# Mutating a minibinder against a Methylobacterium DUF433 protein

The target is a DUF433 domain-containing protein from Methylobacterium.

Target sequence: MPLARHALTVPEAAFVTRSSVRGVNCEIDAGIVAGRGQTAREIGSADLLYLAAVRDLRVDLAPALRQRLRDAIAAAHEAHGNTARIGHLSVALDVVEAELADRLRILDQLRDEAIERNAEVLGGEPVLRGTRIPARHVADMVRQGTSPETLAEEFDLTPDQVSAAILFDRVSPRQGRPPRKARRVVPAP

Starting binder: DVEEDQEEIARLYNELKDVLGSKGEKKMNQFYSIMEAIYEVFDPEEANKIIISFIKLRLKKYSR

Co-folded model of the target and the binder:
């Protein structure tokens, strides 16, 4: 049974694993994470476990070790094991799954309950459910300095709706938007 | 300043946690994840102001 209900995009995976989009893309470009797919990047449960497991360590780990970790995690996950091992190293997959749980729930609720697409509404533009207000427009106003208090008042939105707009914009950004700034980059000499 | 705002966030966060009580633990965990995501998107000074606004809105919504 997959950890995530659906394969995730790069921004969704970055959100769920508390990684950056750039970090996820680097792992794809290195061939370690899913993703030499022809037209779309789809990130599955084993990749999510790997990305979460190495999140704070990735830049300190050689690519060959990261590949071995990813393979061990995938094998253990497929076997429904709680531990992935390479040599004397092990990853507690049940702990990693617990770390992902809240963000996976938020993502599912965002997609299932907060955001609505209807071809007859604004050409299918994602709107906050129960409104005709594009989620990305609300997110843009926050980025431009409009407070959530003002947005709630001006558009008759709840705090949960404003939060959903911000999160949706993060996990499904408009095309052409610059990548989010990397949290930390530690160059290898 | 960033440190003063962060102390206000801690106070308001605990107040919200108290208002929601034990039944609100799931909502508080989800809100904590939202706070983390806001810090990942916005500079700390801006993120703090946004989070303070969210907590105040939630306090208004969920007060008894």
């Amino acid at each position: 049974m997959p950890l995530a209900r659906h394969a995730l995009t790069v921004p969704e995976a970055a959100f769920v694993t508390r990684s950056s989009v750039r970090g996820v893309n680097c792992e794809i470009d290195a061939g370690i994470v899913a993703g030499r797919g022809q037209t779309a990047r789809e990130i599955g449960s084993a990749d999510l476990l790997y990305l979460a497991a190495v999140r704070d360590l990735r830049v300190d780990l050689a690519p060959a070790l990261r590949q071995r970790l990813r393979d061990a995690i995938a094998a253990a996950h497929e076997a429904h094991g709680n531990t992935a091992r390479i040599g004397h190293l092990s990853v507690a997959l049940d702990v990693v799954e617990a770390e992902l749980a809240d963000r996976l729930r938020i993502l599912d609720q965002l997609r299932d309950e907060a955001i609505e697409r209807n071809a007859e509404v604004l050409g299918g533009e994602p709107v906050l459910r129960g409104t005709r207000i594009p989620a990305r427009h609300v997110a843009d106003m926050v980025r431009q300095g409009t407070s959530p208090e003002t947005l709630a008042e001006e558009f008759d939105l709840t705090p949960d709706q404003v939060s959903a707009a911000i999160l949706f914009d993060r996990v499904s950004p408009r095309q052409g938007r610059p990548p989010r700034k990397a949290r930390r980059v530690v160059p290898a000499p | 300043d960033v440190e003063e705002d962060q102390e206000e966030i801690a106070r308001l966060y605990n107040e919200l946690k108290d208002v929601l009580g034990s039944k609100g633990e799931k909502k508080m965990n989800q809100f904590y994840s939202i706070m983390e995501a806001i810090y990942e998107v916005f500079d700390p000074e801006e993120a703090n102001k946004i989070i303070i606004s969210f907590i105040k809105l939630r306090l208004k919504k969920y007060s008894r």

All structures and binding outcomes here are computed predictions, and experiments might show something different.

## E40→F/F42→A

Q: Would ordering E40→F/F42→A give me a better predicted binder than the starting design?

A: No, a far worse one. In the starting binder, E40 forms salt bridges with target R103 and R170, while the loop residue F42 rests against target V142 and R143. The variant cannot be placed reliably on the target. It gives up both a negative charge and the loop's aromatic ring, and either loss could be responsible.

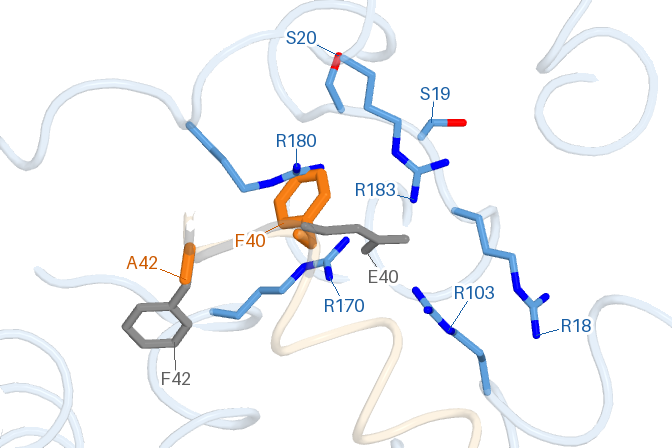
E40→F/F42→A laid onto the earlier pose near target R103 and R170, with old side chains gray, new ones orange and target residues blue. In every panel, a dashed line is a polar contact in that particular model; the text follows the consensus of the predictions, so the two can differ.

## S53→E

Q: Quick check on S53→E: predicted gain, loss, or wash?

A: A large loss. Binder S53, in helix 3, fits against target P148 and E149 and hydrogen-bonds to the E149 backbone. With glutamate, no dependable binding mode emerges. The longer, negative side chain probably crowds this spot and repels E149.

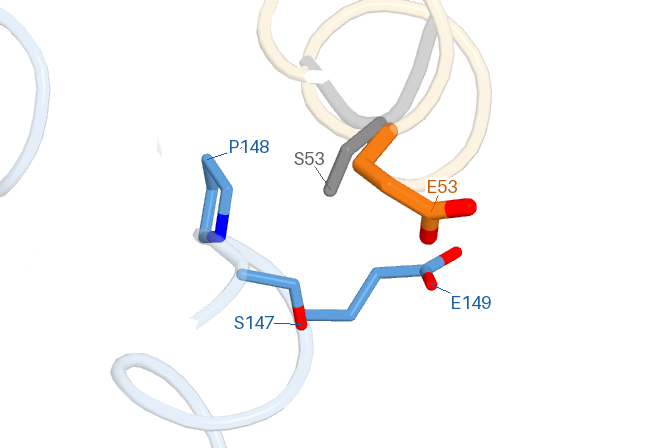
S53→E overlaid on the earlier pose beside target S147, P148 and E149.

## F42→E

Q: Is F42→E predicted to bind more strongly or more weakly than the current lead?

A: Much more weakly. The binder ring that lies against target V142 and R143 is gone, and the placement becomes uncertain. An acid might seem a natural partner for R143, but arginine also offers a flat face and a hydrocarbon stem, which a ring may suit better.

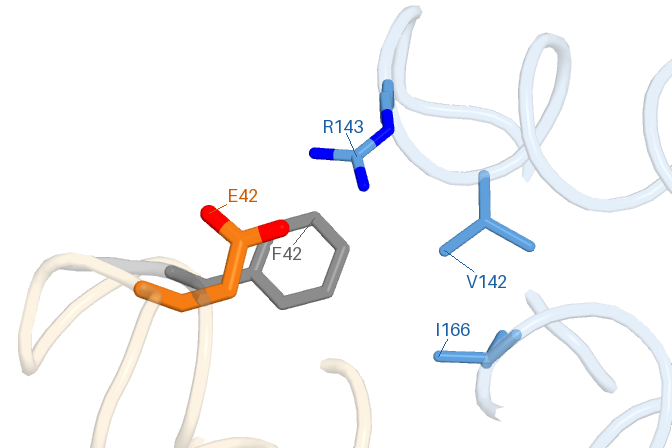
F42→E overlaid on the earlier pose near target V142, R143 and I166.

## E40→W

Q: Is E40→W expected to be worse at binding than the current lead?

A: Yes, far worse. Tryptophan cannot replace the salt bridges from binder E40 to target R103 and R170, and no convincing complex is predicted. This mutation stands alone, so position 40 is sensitive in its own right, probably to lost charge, added bulk or both.

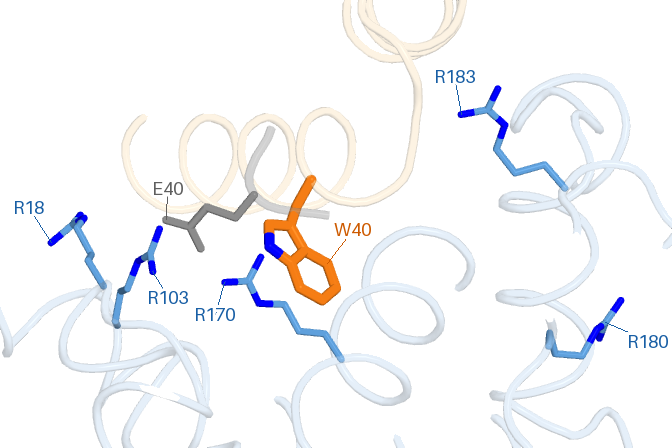
E40→W among target R18, R103 and R170.

## Q30→D

Q: Should I expect a better binder if I order Q30→D?

A: Yes, a far better one by prediction, and it becomes the current lead. Binder Q30, in helix 2, touches target I106 and hydrogen-bonds to Q109. D30 instead forms a salt bridge with target R105. That pairing appears to outweigh both the old contacts and a bridge lost elsewhere, between binder K61 and target D160.

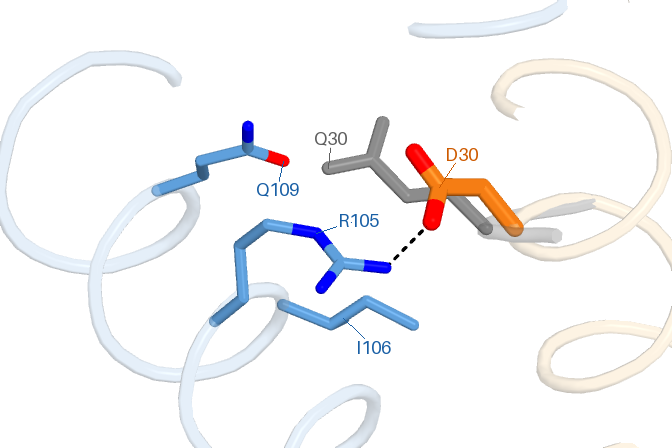
Q30→D beside target R105, I106 and Q109.

## E36→D/Y39→H

Q: Does E36→D/Y39→H come out as a computed gain, loss, or wash?

A: A large loss. Binder D36 keeps the salt bridges that E36 makes with target R18 and R103, and neither residue at position 39 touches the target consistently. Binder S53 does lose its packing against target E149, but the contacts do not explain so large a drop.

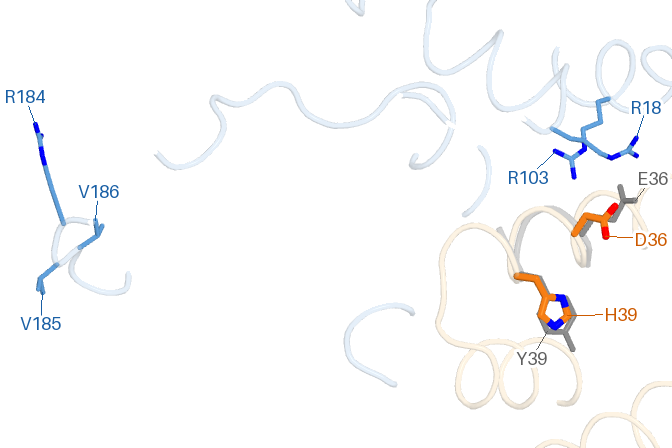
E36→D/Y39→H with target R18, R103 and R184.

## F54→Y

Q: Is F54→Y modelled as a stronger or weaker binder than the current lead?

A: Much weaker. Binder F54 nestles among target P148, P159, V162, S163 and I166. Tyrosine loses touch with P159 and S163, and the binder shifts. Its E40 no longer bridges to target R103, and its S53 loses packing and the backbone hydrogen bond at target E149. The added hydroxyl probably fits poorly in this largely nonpolar patch.

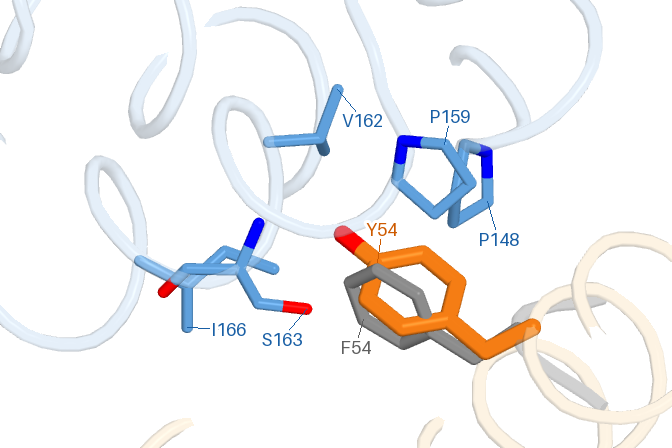
F54→Y among target P148, P159, V162, S163 and I166.

## Y39→F/F42→K

Q: Does Y39→F/F42→K make predicted binding worse?

A: Yes, far worse. The variant has no trustworthy position on the target. Binder Y39 has no lasting contact to lose, so suspicion falls on K42, which replaces a ring with a positive charge beside target R143. That fits the F42→E result, although this pair does not isolate the cause.

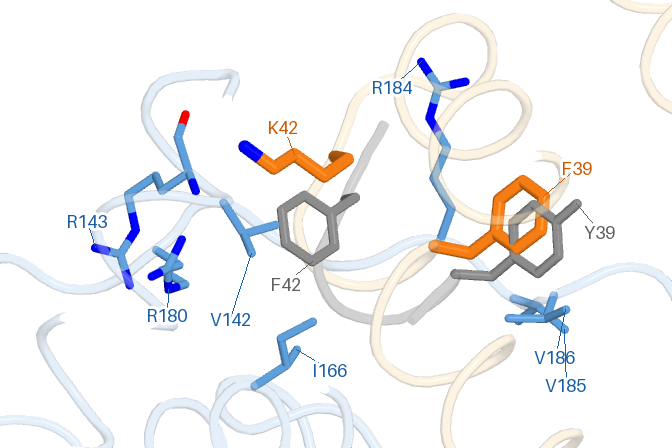
Y39→F/F42→K with target V142, R143 and R184.

## S53→V

Q: Would S53→V buy me a better predicted binder?

A: No, a far worse one. In the current lead, binder S53 sits against target P148 and hydrogen-bonds to both the backbone and side chain of target E149. Valine is branched and has no hydroxyl, and the binding mode becomes unclear. Together with S53→E, this suggests a need for a small hydrogen-bonding residue.

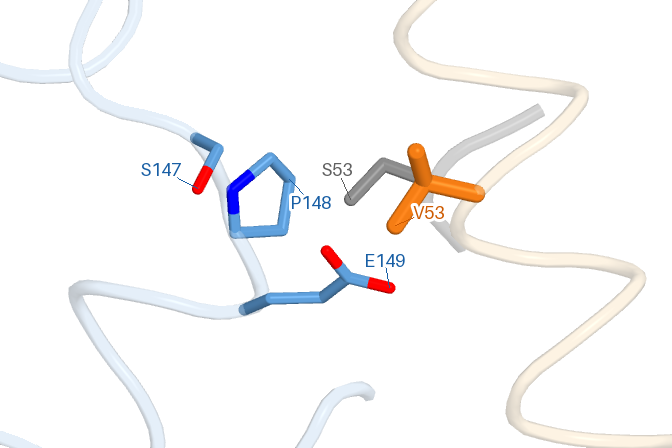
S53→V beside target S147, P148 and E149.

## F54→E

Q: What is the prediction for F54→E: gain, loss, or wash?

A: A large loss. No reliable complex emerges once the binder's ring leaves the patch around target P148, V162 and I166. Burying a charge there would likely cost hydration with little in return.

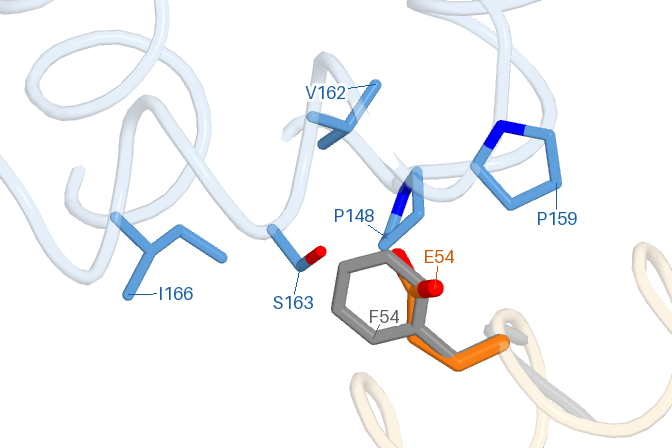
F54→E overlaid on the earlier pose among target P148, V162 and I166.

## K26→R

Q: Should K26→R bind more strongly or more weakly in the prediction?

A: More strongly, so R26 joins D30 in the current lead. Both lysine and arginine at this helix 2 position lie against target R105, despite sharing its charge. The unchanged contacts do not explain the gain, though the ability of arginines to stack face to face is one possibility.

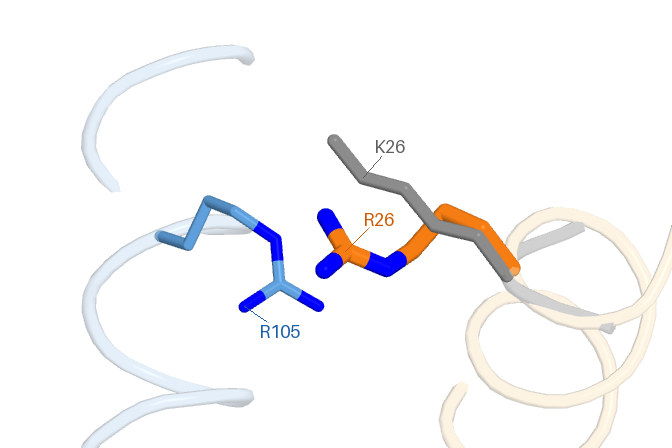
K26→R next to target R105.

## E40→D

Q: Is E40→D a worse binder than the current lead, as modelled?

A: Yes, far worse. Binder D40 holds on to target R170 but loses the bridge to R103. The backbone hydrogen bond from binder A37 to R170 also goes, as does binder S53's packing against target E149. New contacts from binder R26, D30 and S33 to target D102, I106 and R103, respectively, do not compensate. Glutamate's reach seems to matter along with its charge.

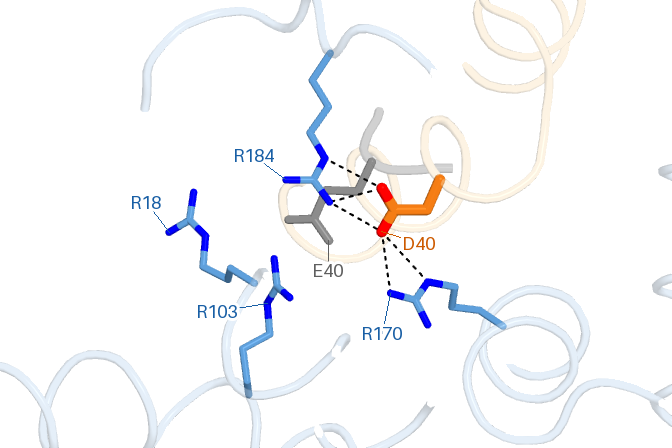
E40→D among target R18, R103 and R170.

## F42→Y

Q: If I order F42→Y, can I expect a better binder?

A: No, it is predicted to be about equivalent, and the current lead keeps F42. Tyrosine still leans on target R143, though no longer on V142. Set beside the alanine, glutamate and lysine variants, this suggests that the useful feature is a ring against R143.

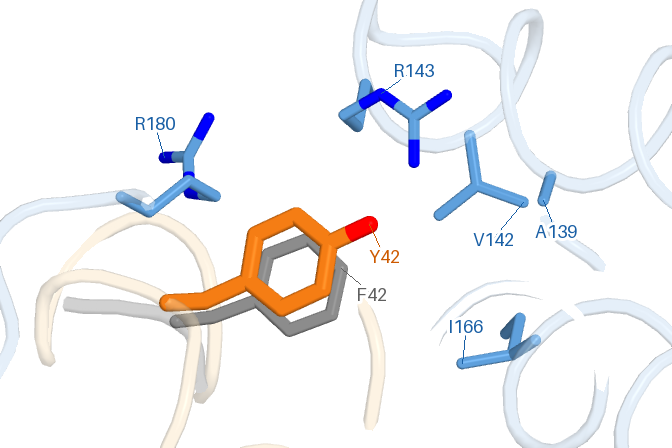
F42→Y near target V142 and R143.

## R26→M/F54→L

Q: Quick check on R26→M/F54→L: modelled gain, loss, or wash?

A: A large loss. In the current lead, binder R26 meets target R105, and binder F54 covers target P148, V162, S163 and I166. With both replaced, the binder's placement is unresolved. This variant alone cannot show whether one mutation or the combination is responsible.

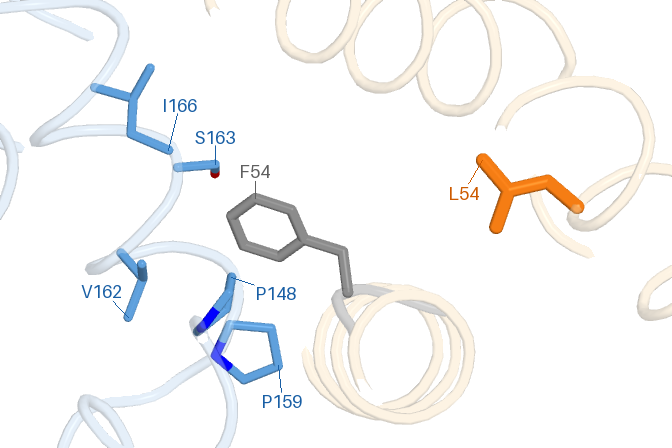
F54→L overlaid on the earlier pose among target P148, V162 and I166.

## V41→M/R58→I

Q: Is predicted binding stronger or weaker with V41→M/R58→I?

A: Neither, it is about on par, and neither mutation is kept. Binder M41 adds target I166 to the R170 contact that valine makes. Binder I58 stays against target P159 but gives up arginine's salt bridge to D160. Elsewhere, binder D30 gains contact with target I106, while binder A37 loses its hydrogen bond to R170. These changes may cancel out.

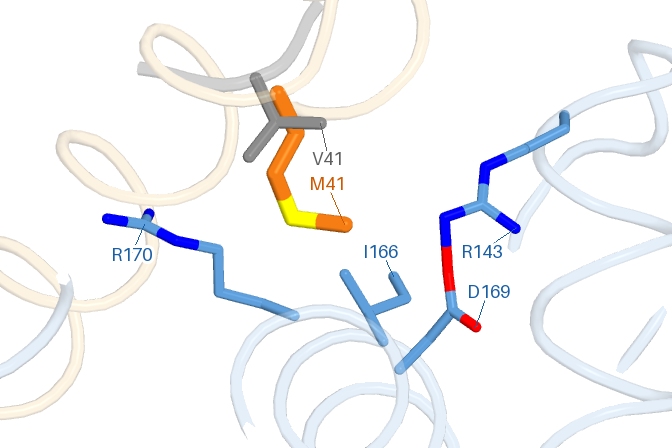
V41→M near target I166 and R170.

## F54→L/K61→Y

Q: Is F54→L/K61→Y predicted to bind worse than the current lead?

A: No, better, and both mutations are kept. Binder L54 retains target P148 and V162 but lets go of S163 and I166. Where binder K61 only grazes target P159 and D160, Y61 settles against T158 and P159. Binder D30 and I34 also pick up target I106 and L167, respectively, while binder L57 loses target E149.

The new ring may offset the smaller residue at 54, but neither mutation is tested alone. Leucine is evidently acceptable in this setting, despite the result with R26→M.

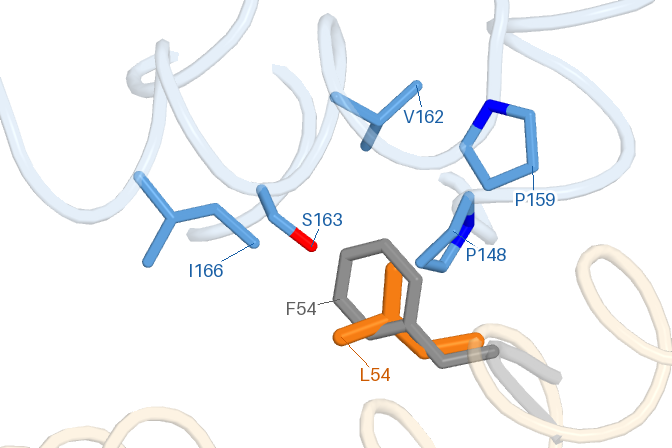
F54→L among target P148, P159, V162, S163 and I166.

## A37→R/E40→P

Q: Would ordering A37→R/E40→P improve on the predicted binding I have now?

A: No, it comes out far worse. Binder A37 tucks against target F15 and hydrogen-bonds through its backbone to R170, while binder E40 bridges target R103 and R170. The variant finds no credible fit. Arginine brings bulk and positive charge to a positive patch, and proline removes the acid and may distort helix 2, so either could be to blame.

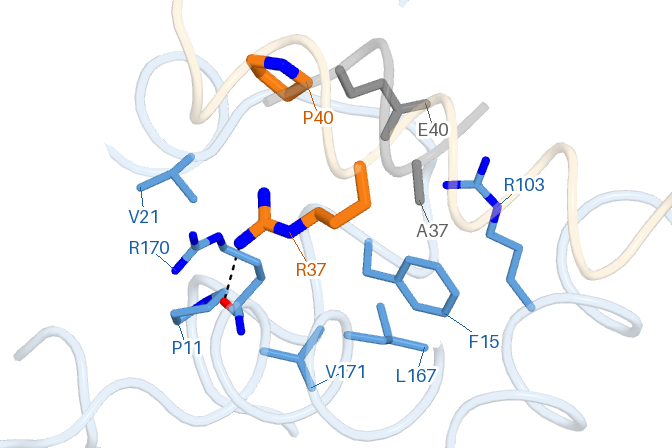
A37→R/E40→P near target F15, R103 and R170.

## K26→R/Q30→D/F54→L/K61→Y

The best design overall carries these four mutations. It is predicted to bind far better than the starting design, with a confidently modelled interface.

Final binder: DVEEDQEEIARLYNELKDVLGSKGERKMNDFYSIMEAIYEVFDPEEANKIIISLIKLRLKYYSR

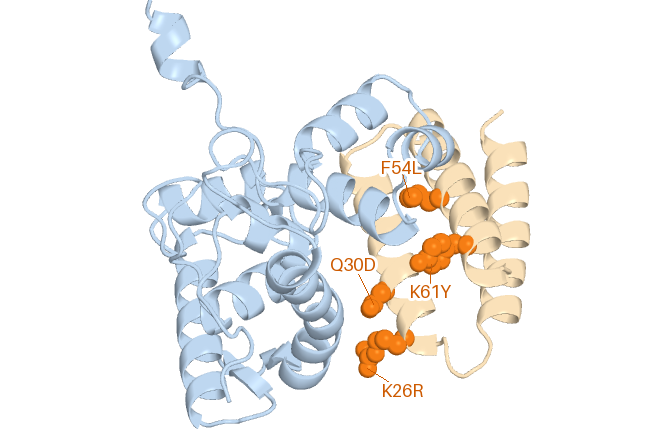
The whole final complex, with the target pale blue, the binder pale orange and the side chains of K26→R/Q30→D/F54→L/K61→Y as orange spheres.

## What this target wants from a binder

Along binder helix 2, the predictions favor acids facing the target's arginines: D30 for R105, E36 for R18 and R103, and E40 for R103 and R170. Keep glutamate at 40, where even aspartate fares badly. Arginine is preferred to lysine at 26, and A37 is probably best left small against target F15. At loop position 42, either phenylalanine or tyrosine suits target R143.

Along binder helix 3, they favor a small, hydrogen-bonding S53 at target E149 and a nonpolar residue at 54 against target P148 and V162. Leucine at 54 paired with tyrosine at 61 does best. Binder L57, R58 and Y61 gather around target P159, with R58 also bridging to target D160, although R58→I is tolerated alongside V41→M.

The predictions argue against bulky rings at binder position 40, charge at 42, larger side chains at 53 and polar groups at 54. They also disfavor the pairs E36→D/Y39→H, R26→M/F54→L and A37→R/E40→P, without settling each mutation's share.